A tryptophan on a helix just beyond a proline-rich loop was the most distinctive residue of the binding site on SoxR, a redox-sensitive transcriptional activator of the MerR family from Bradyrhizobium. A minibinder of 63 residues was altered against this site in steps, each applying three swaps to the best design so far, the incumbent. All structures and shifts in binding came from computation, and none from experiment.

The target sequence was: MELPNRSRMNLAGQYACPEWTWPADELIHIREMSERTSVPASALRYYEKLGLITSERETRESQRRYSKSTFYKIILITLAQSAGFNLDEIAEQLRNLPDIHPLPPKVWGPLHKIWERRIDQRVAELRQLKINLRRCTREASR

The starting binder was: MTLTLRQLENLAYFFREQLDYYKRLRDEIDDDDDGDDIDEIEEAIEALSSLLEVVEELAEQAQ

The binder's first helix initially ran past target W20, I75 and L79 to the loop around P102. Its second helix lay along target P105, H112 and the tryptophan, W108.

Step 1 introduced N10I, Q18Y and D33G, and the variant was expected to be a weaker binder than the start. Isoleucine kept the asparagine's packing but could not form its hydrogen bonds to target W20 and the R36 backbone. That loss may have outweighed the tyrosine's new bond to target H101.

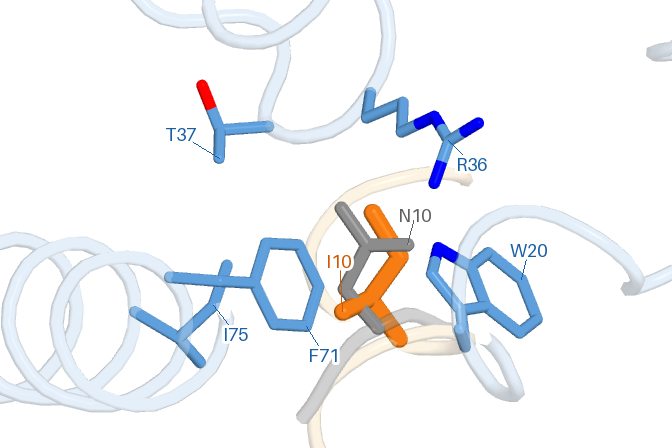
N10I is shown beside target W20, R36 and I75, with the old side chain gray, the new one orange and target residues blue. Dashes in these pictures mark polar contacts in a single prediction; only those that persist from model to model count as bonds in the text.

Step 2 combined E17G, Q18Y and D20A, also giving a weaker predicted binder. Glycine gave up the hydrogen bond to target Y72, and the binder shifted, losing its links to target E19 and W20. New packing by the tyrosine on target W108 and the alanine on target Y15 apparently did not compensate.

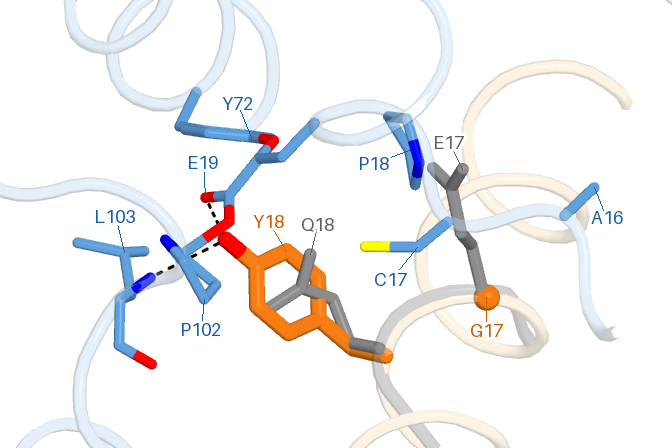
Q18Y and E17G appear near target Y72, P102 and L103, with the old binder laid onto the new pose.

With L11Q, F15L and Q18Y, step 3 was expected to yield a stronger binder, and it supplied the new incumbent. Glutamine added hydrogen bonds to target T78 and S82 where leucine had offered only nonpolar contact. Binder L15 kept target L79 but relinquished L76 and W108, while Y18 reached W108 and hydrogen-bonded to target H101. Since Q18Y had also appeared in both setbacks, the gain seemed to depend on the accompanying swaps.

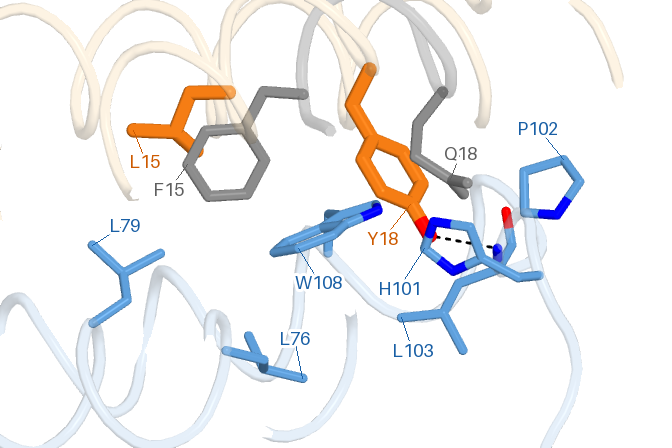
Q18Y and F15L are drawn with target L76, L79, H101 and W108.

Step 4 made A12V, Y18F and A44V, and a far weaker binder was expected. No reliable placement emerged, so contacts could not explain the result. Phenylalanine lacks tyrosine's hydrogen-bonding hydroxyl, and valine at 44 might have crowded target P105 and W108.

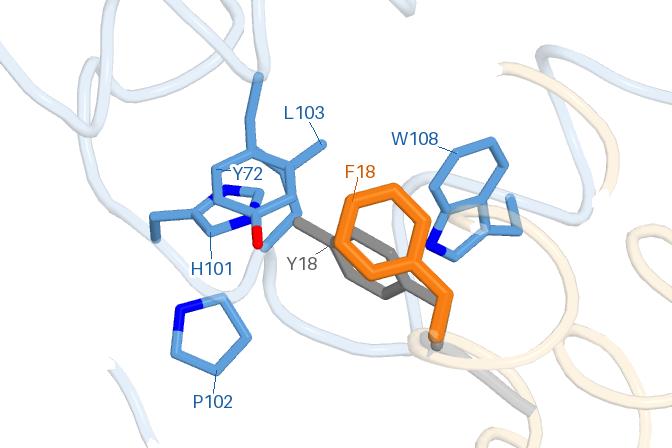
Y18F is shown near target H101, L103 and W108, with the variant laid onto the earlier pose.

Q11Y, Y22F and I41K followed in step 5, sharply weakening predicted binding. Phenylalanine still rested on target P105 and W108, but the hydrogen bonds from binder Y22 to W108 and the target L103 backbone were gone. The bulkier Y11 retained bonds to target T78 and S82, although the binder moved and lost its bonds to target S38 and H101.

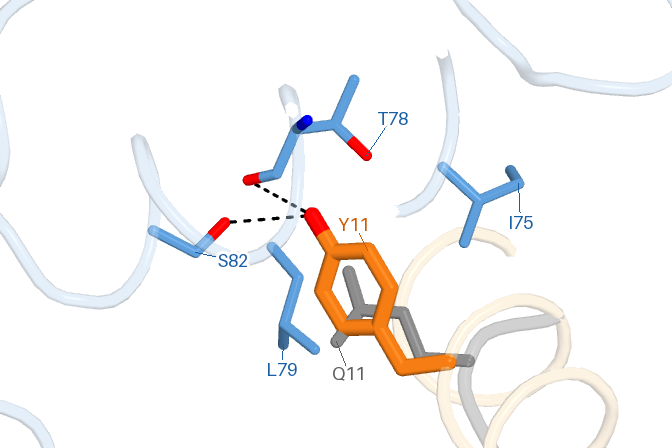
Q11Y is shown among target I75, T78, L79 and S82.

The step 6 variant, carrying Q7L, L8F and Y18R, was expected to be a much weaker binder. It adopted another pose, with the new leucine against target E125 and Q128 and the phenylalanine against target L129. Arginine made no lasting contact, suggesting that it could not replace the ring beside the target's H101 loop.

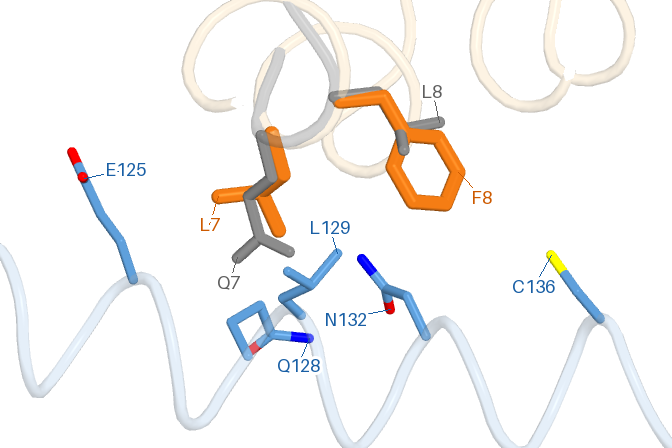
Q7L and L8F appear with target E125, Q128 and L129, the old binder laid onto the new pose.

In step 7, L8D, Y18I and S50L produced a far weaker predicted binder. Of the tyrosine's contacts, isoleucine preserved only packing on target H101, while leucine lost the serine's hydrogen bond to target H112. Both binder helices thus surrendered polar contacts.

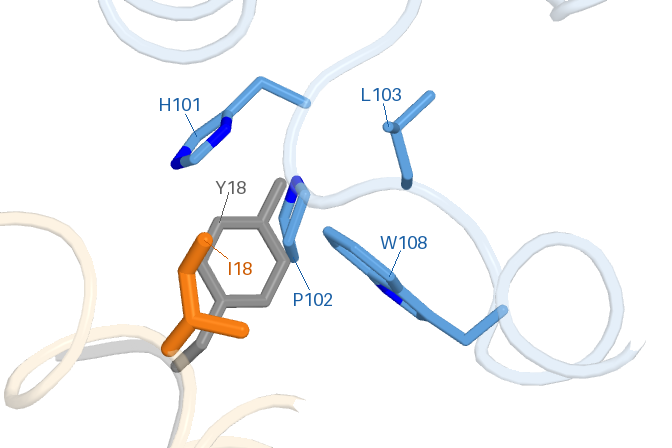
Y18I is drawn against target H101, P102, L103 and W108.

Step 8 brought L8I, Y18R and Y22L, and expected binding again fell steeply. The complex could not be modelled with confidence. A plausible cause was the removal of both tyrosines that had engaged target W108 and the L103 backbone.

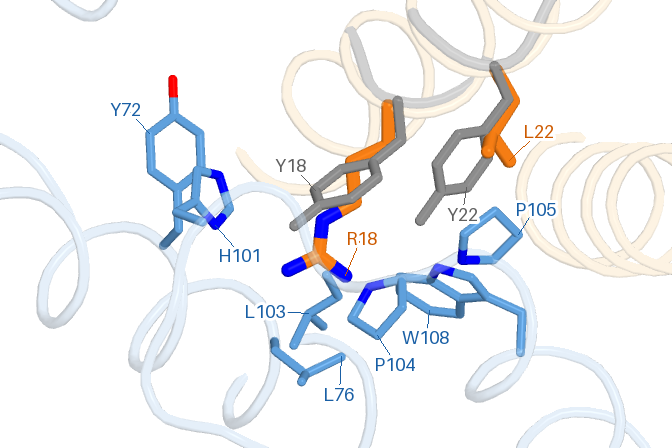
Y18R and Y22L are shown by target H101, L103 and W108, with the variant laid onto the earlier pose.

After F14I, E43N and A44V in step 9, the design was expected to be a much weaker binder. Isoleucine still met target Y72 and I75 but no longer reached W108, and asparagine lost the glutamate's contact with target G109. Valine kept target W108 but left P105 as the binder shifted. Either a shortened side chain at 14 or crowding at 44 could have spoiled the fit.

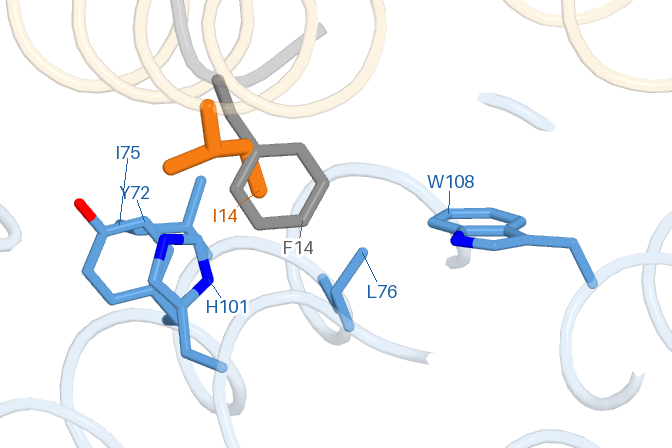
F14I appears with target Y72, I75, L76 and W108.

Step 10 tested R16I, E17D and A44L, with a large loss of predicted binding. Leucine touched target P105 and W108 as alanine had, yet neighbouring binder residues lost their packing on target K106, G109 and W108. The added bulk probably displaced the second helix. Positions 16 and 17 made little or no contact before or after.

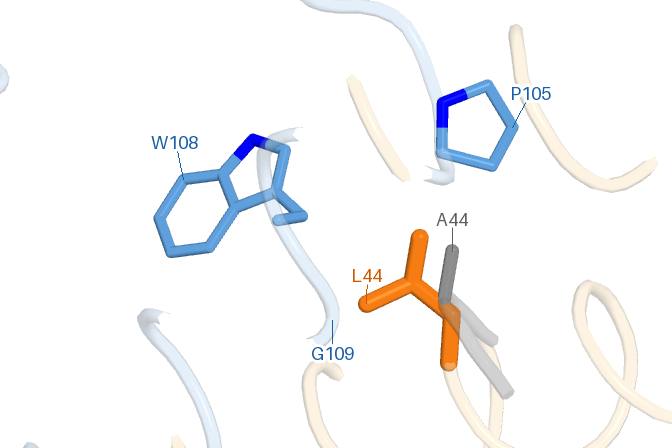
A44L is shown beside target P105, W108 and G109.

L3P, Y13E and D33G came together in step 11, and this design, expected to be a stronger binder, became the incumbent. Glutamate settled against target W20, whereas tyrosine had only grazed target R8, Y15 and C17. Proline traded packing on target S38 for a faint contact with S82, and position 33 stayed off the interface. The W20 contact may have helped, but effects on the binder's loops could not be excluded.

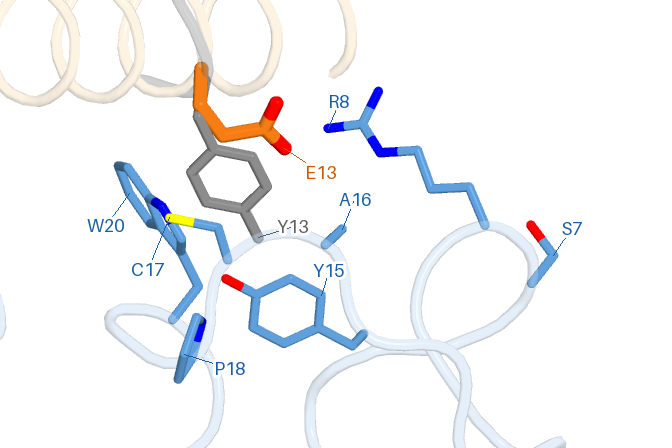
Y13E is drawn with target R8, Y15, C17 and W20.

Step 12 applied R6H, N10F and L51E, yielding a far weaker predicted binder. No dependable pose was found, leaving the cause uncertain. The swaps removed an arginine paired with target E19 and an asparagine bonded to the target R36 and T37 backbone, and put a charge where leucine had met target W115.

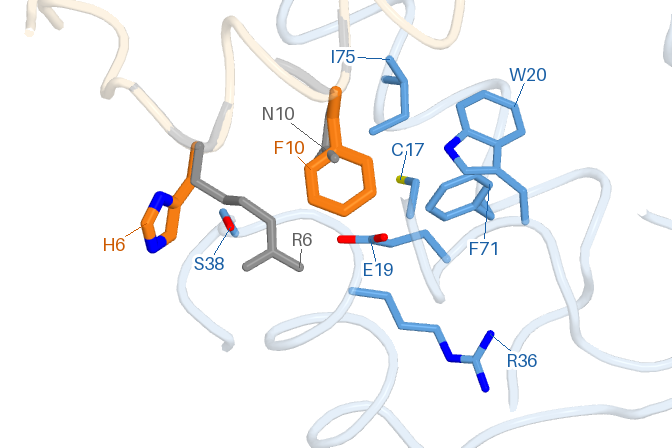
N10F and R6H appear near target E19, R36 and I75, with the variant laid onto the earlier pose.

For Q11H, Y22N and D32T in step 13, expected binding was about unchanged, and the incumbent stayed. Histidine hydrogen-bonded to target T78 and the L79 backbone, while position 32 remained out of contact. Asparagine lost the tyrosine's hydrogen bonds, but the shifted binder gained packing on target S82, P105 and K106, which perhaps made up the difference.

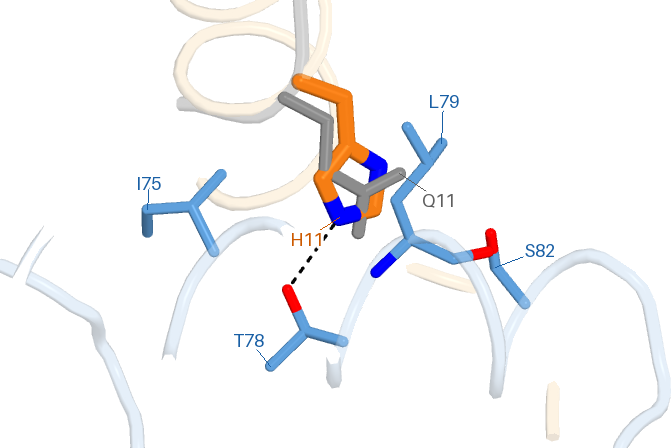
Q11H is shown with target T78, L79 and S82.

Step 14, comprising R6K, A47F and L51F, gave a comparable predicted binder and was not carried forward. Lysine preserved the salt bridge to target E19. Binder F47 extended beyond target H112 to W108, L111 and W115, and binder F51 exchanged target H112 for L79 and A83. This surface therefore seemed to accommodate aromatic rings without evident benefit.

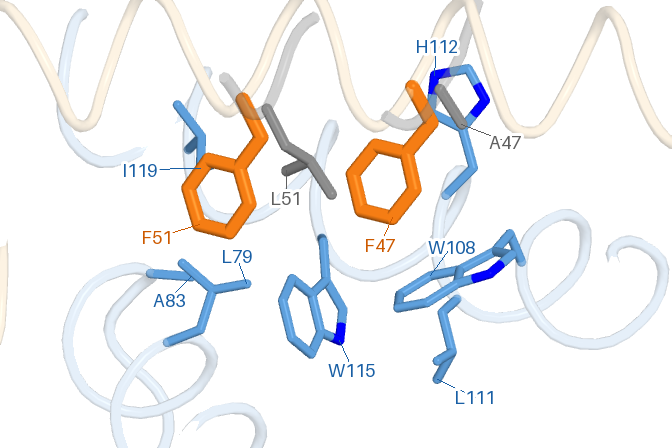
A47F and L51F are drawn among target L79, W108, H112 and W115.

The swaps in step 15 were L15Q, Y22A and E40I, and the result was expected to be a much weaker binder. In a different pose, glutamine only brushed target L79, alanine had none of the tyrosine's contacts, and isoleucine found no stable partner. Loosening the hold on target L79 and W108 together may have unseated the binder.

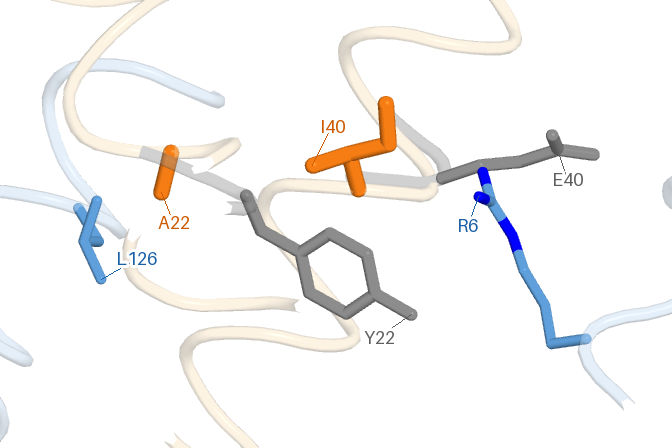
Y22A and E40I appear with target R6 and L126, the old binder laid onto the new pose.

Step 16 introduced Q7D, E17D and E40M, making a weaker predicted binder. Aspartate at 17 kept the hydrogen bond to target Y72, and methionine packed against target K106. The likelier cost lay at binder position 7, where the shorter aspartate lost glutamine's bond to the target S38 backbone.

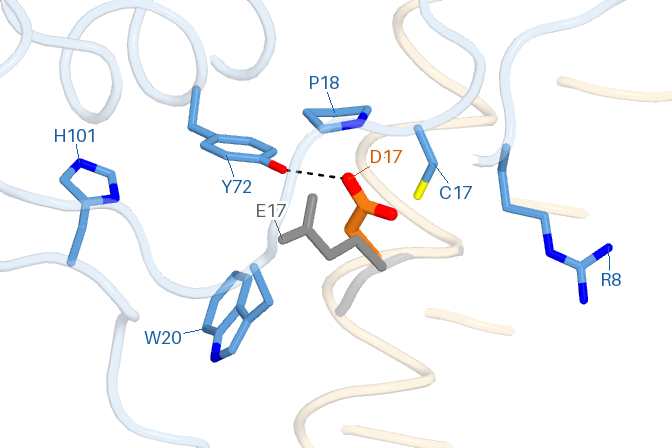
E17D is shown near target W20, Y72 and H101.

With Q11L, E13Y and Y22A in step 17, a far weaker binder was expected. Its placement was too uncertain for contacts to be read. The first two swaps restored starting residues, and the variant lacked the polar groups that had bonded to target T78, S82, L103 and W108.

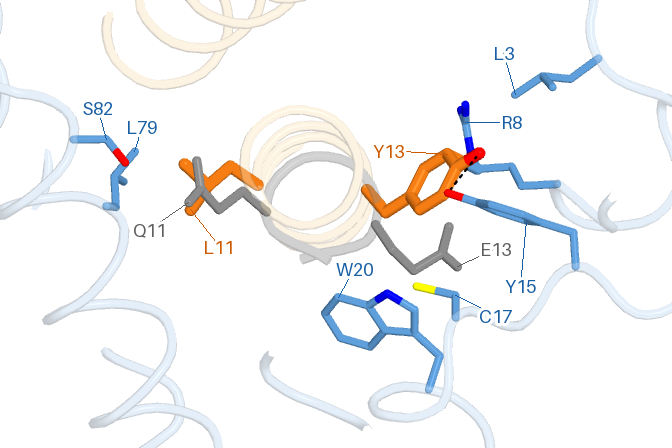
Q11L and E13Y are drawn with target W20, L79 and S82.

Step 18 joined L8Y, Q11D and E13K, and predicted binding weakened. Aspartate held the hydrogen bond to target S82 but lost T78, perhaps for lack of reach. Lysine left target W20, tyrosine made no lasting contact, and the shifted binder lost bonds to the target backbone at R36 and S38.

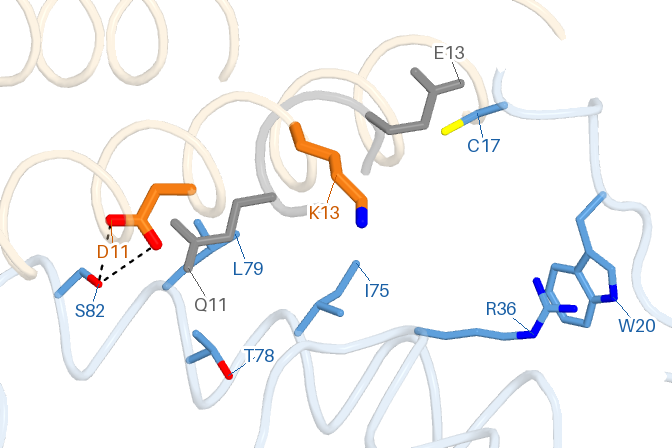
Q11D and E13K appear beside target W20, R36, T78 and S82.

N10Y, Q11N and E43L made up step 19, whose variant was expected to be a much weaker binder. Asparagine at 11 still bonded to target T78 and S82, but leucine lost contact with target G109. Tyrosine merely rested on target R36 and T37, whose backbone binder N10 had hydrogen-bonded. Its bulk may have caused the accompanying shift, which broke contacts with target W20 and Y72.

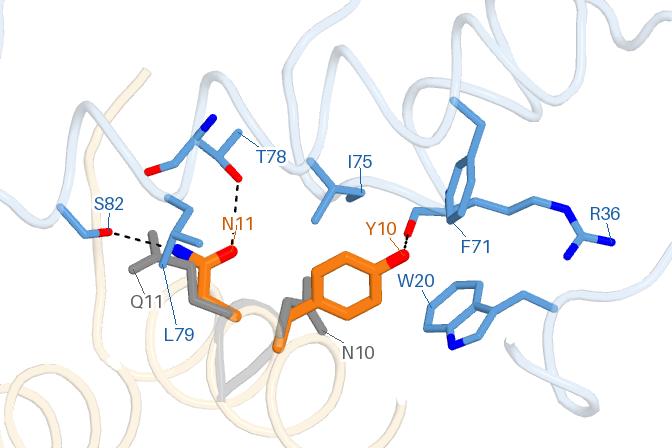
N10Y and Q11N are shown with target R36, I75, T78 and S82, the old binder laid onto the new pose.

The best design overall was that of step 11, which carried L3P, L11Q, Y13E, F15L, Q18Y and D33G. Its interface was confidently modelled, and it was expected to be a far stronger binder than the start.

Its sequence was: MTPTLRQLENQAEFLREYLDYYKRLRDEIDDDGDGDDIDEIEEAIEALSSLLEVVEELAEQAQ

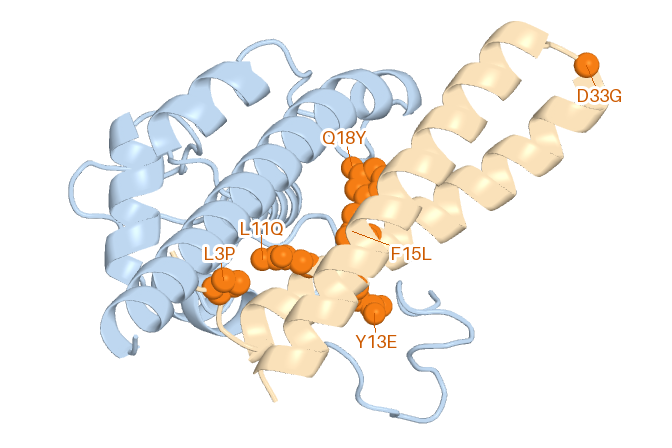
The whole final complex is shown with the target pale blue, the binder pale orange and side chains differing from the start as orange spheres.

Overall, the predictions favored an aromatic centre flanked by polar contacts, although no swap was tested alone and each preference remained an inference. At the centre, binder F14 spanned target Y72, I75 and W108, while binder Y18 combined ring packing with hydrogen bonds to the target's H101 loop. Binder Y22 reinforced this region, though one variant with asparagine there held level.

Earlier on the first helix, the favored pattern was a positive charge at 6 for target E19, and amides at 7 and 10 for the target backbone from R36 to S38. Position 11 suited a hydrogen-bonding side chain, glutamine or possibly histidine, facing target T78. Glutamate at 13 beside target W20 and leucine at 15 against target L79 completed that face.

On the second helix, the predictions favored alanine at 44 against target P105 and W108, glutamate at 43 by target G109, serine at 50 for target H112, and nonpolar residues at 47 and 51, where extra size brought no evident gain. They argued against enlarging binder A44, replacing binder F14 or Y18, and placing bulky hydrophobic groups at position 10.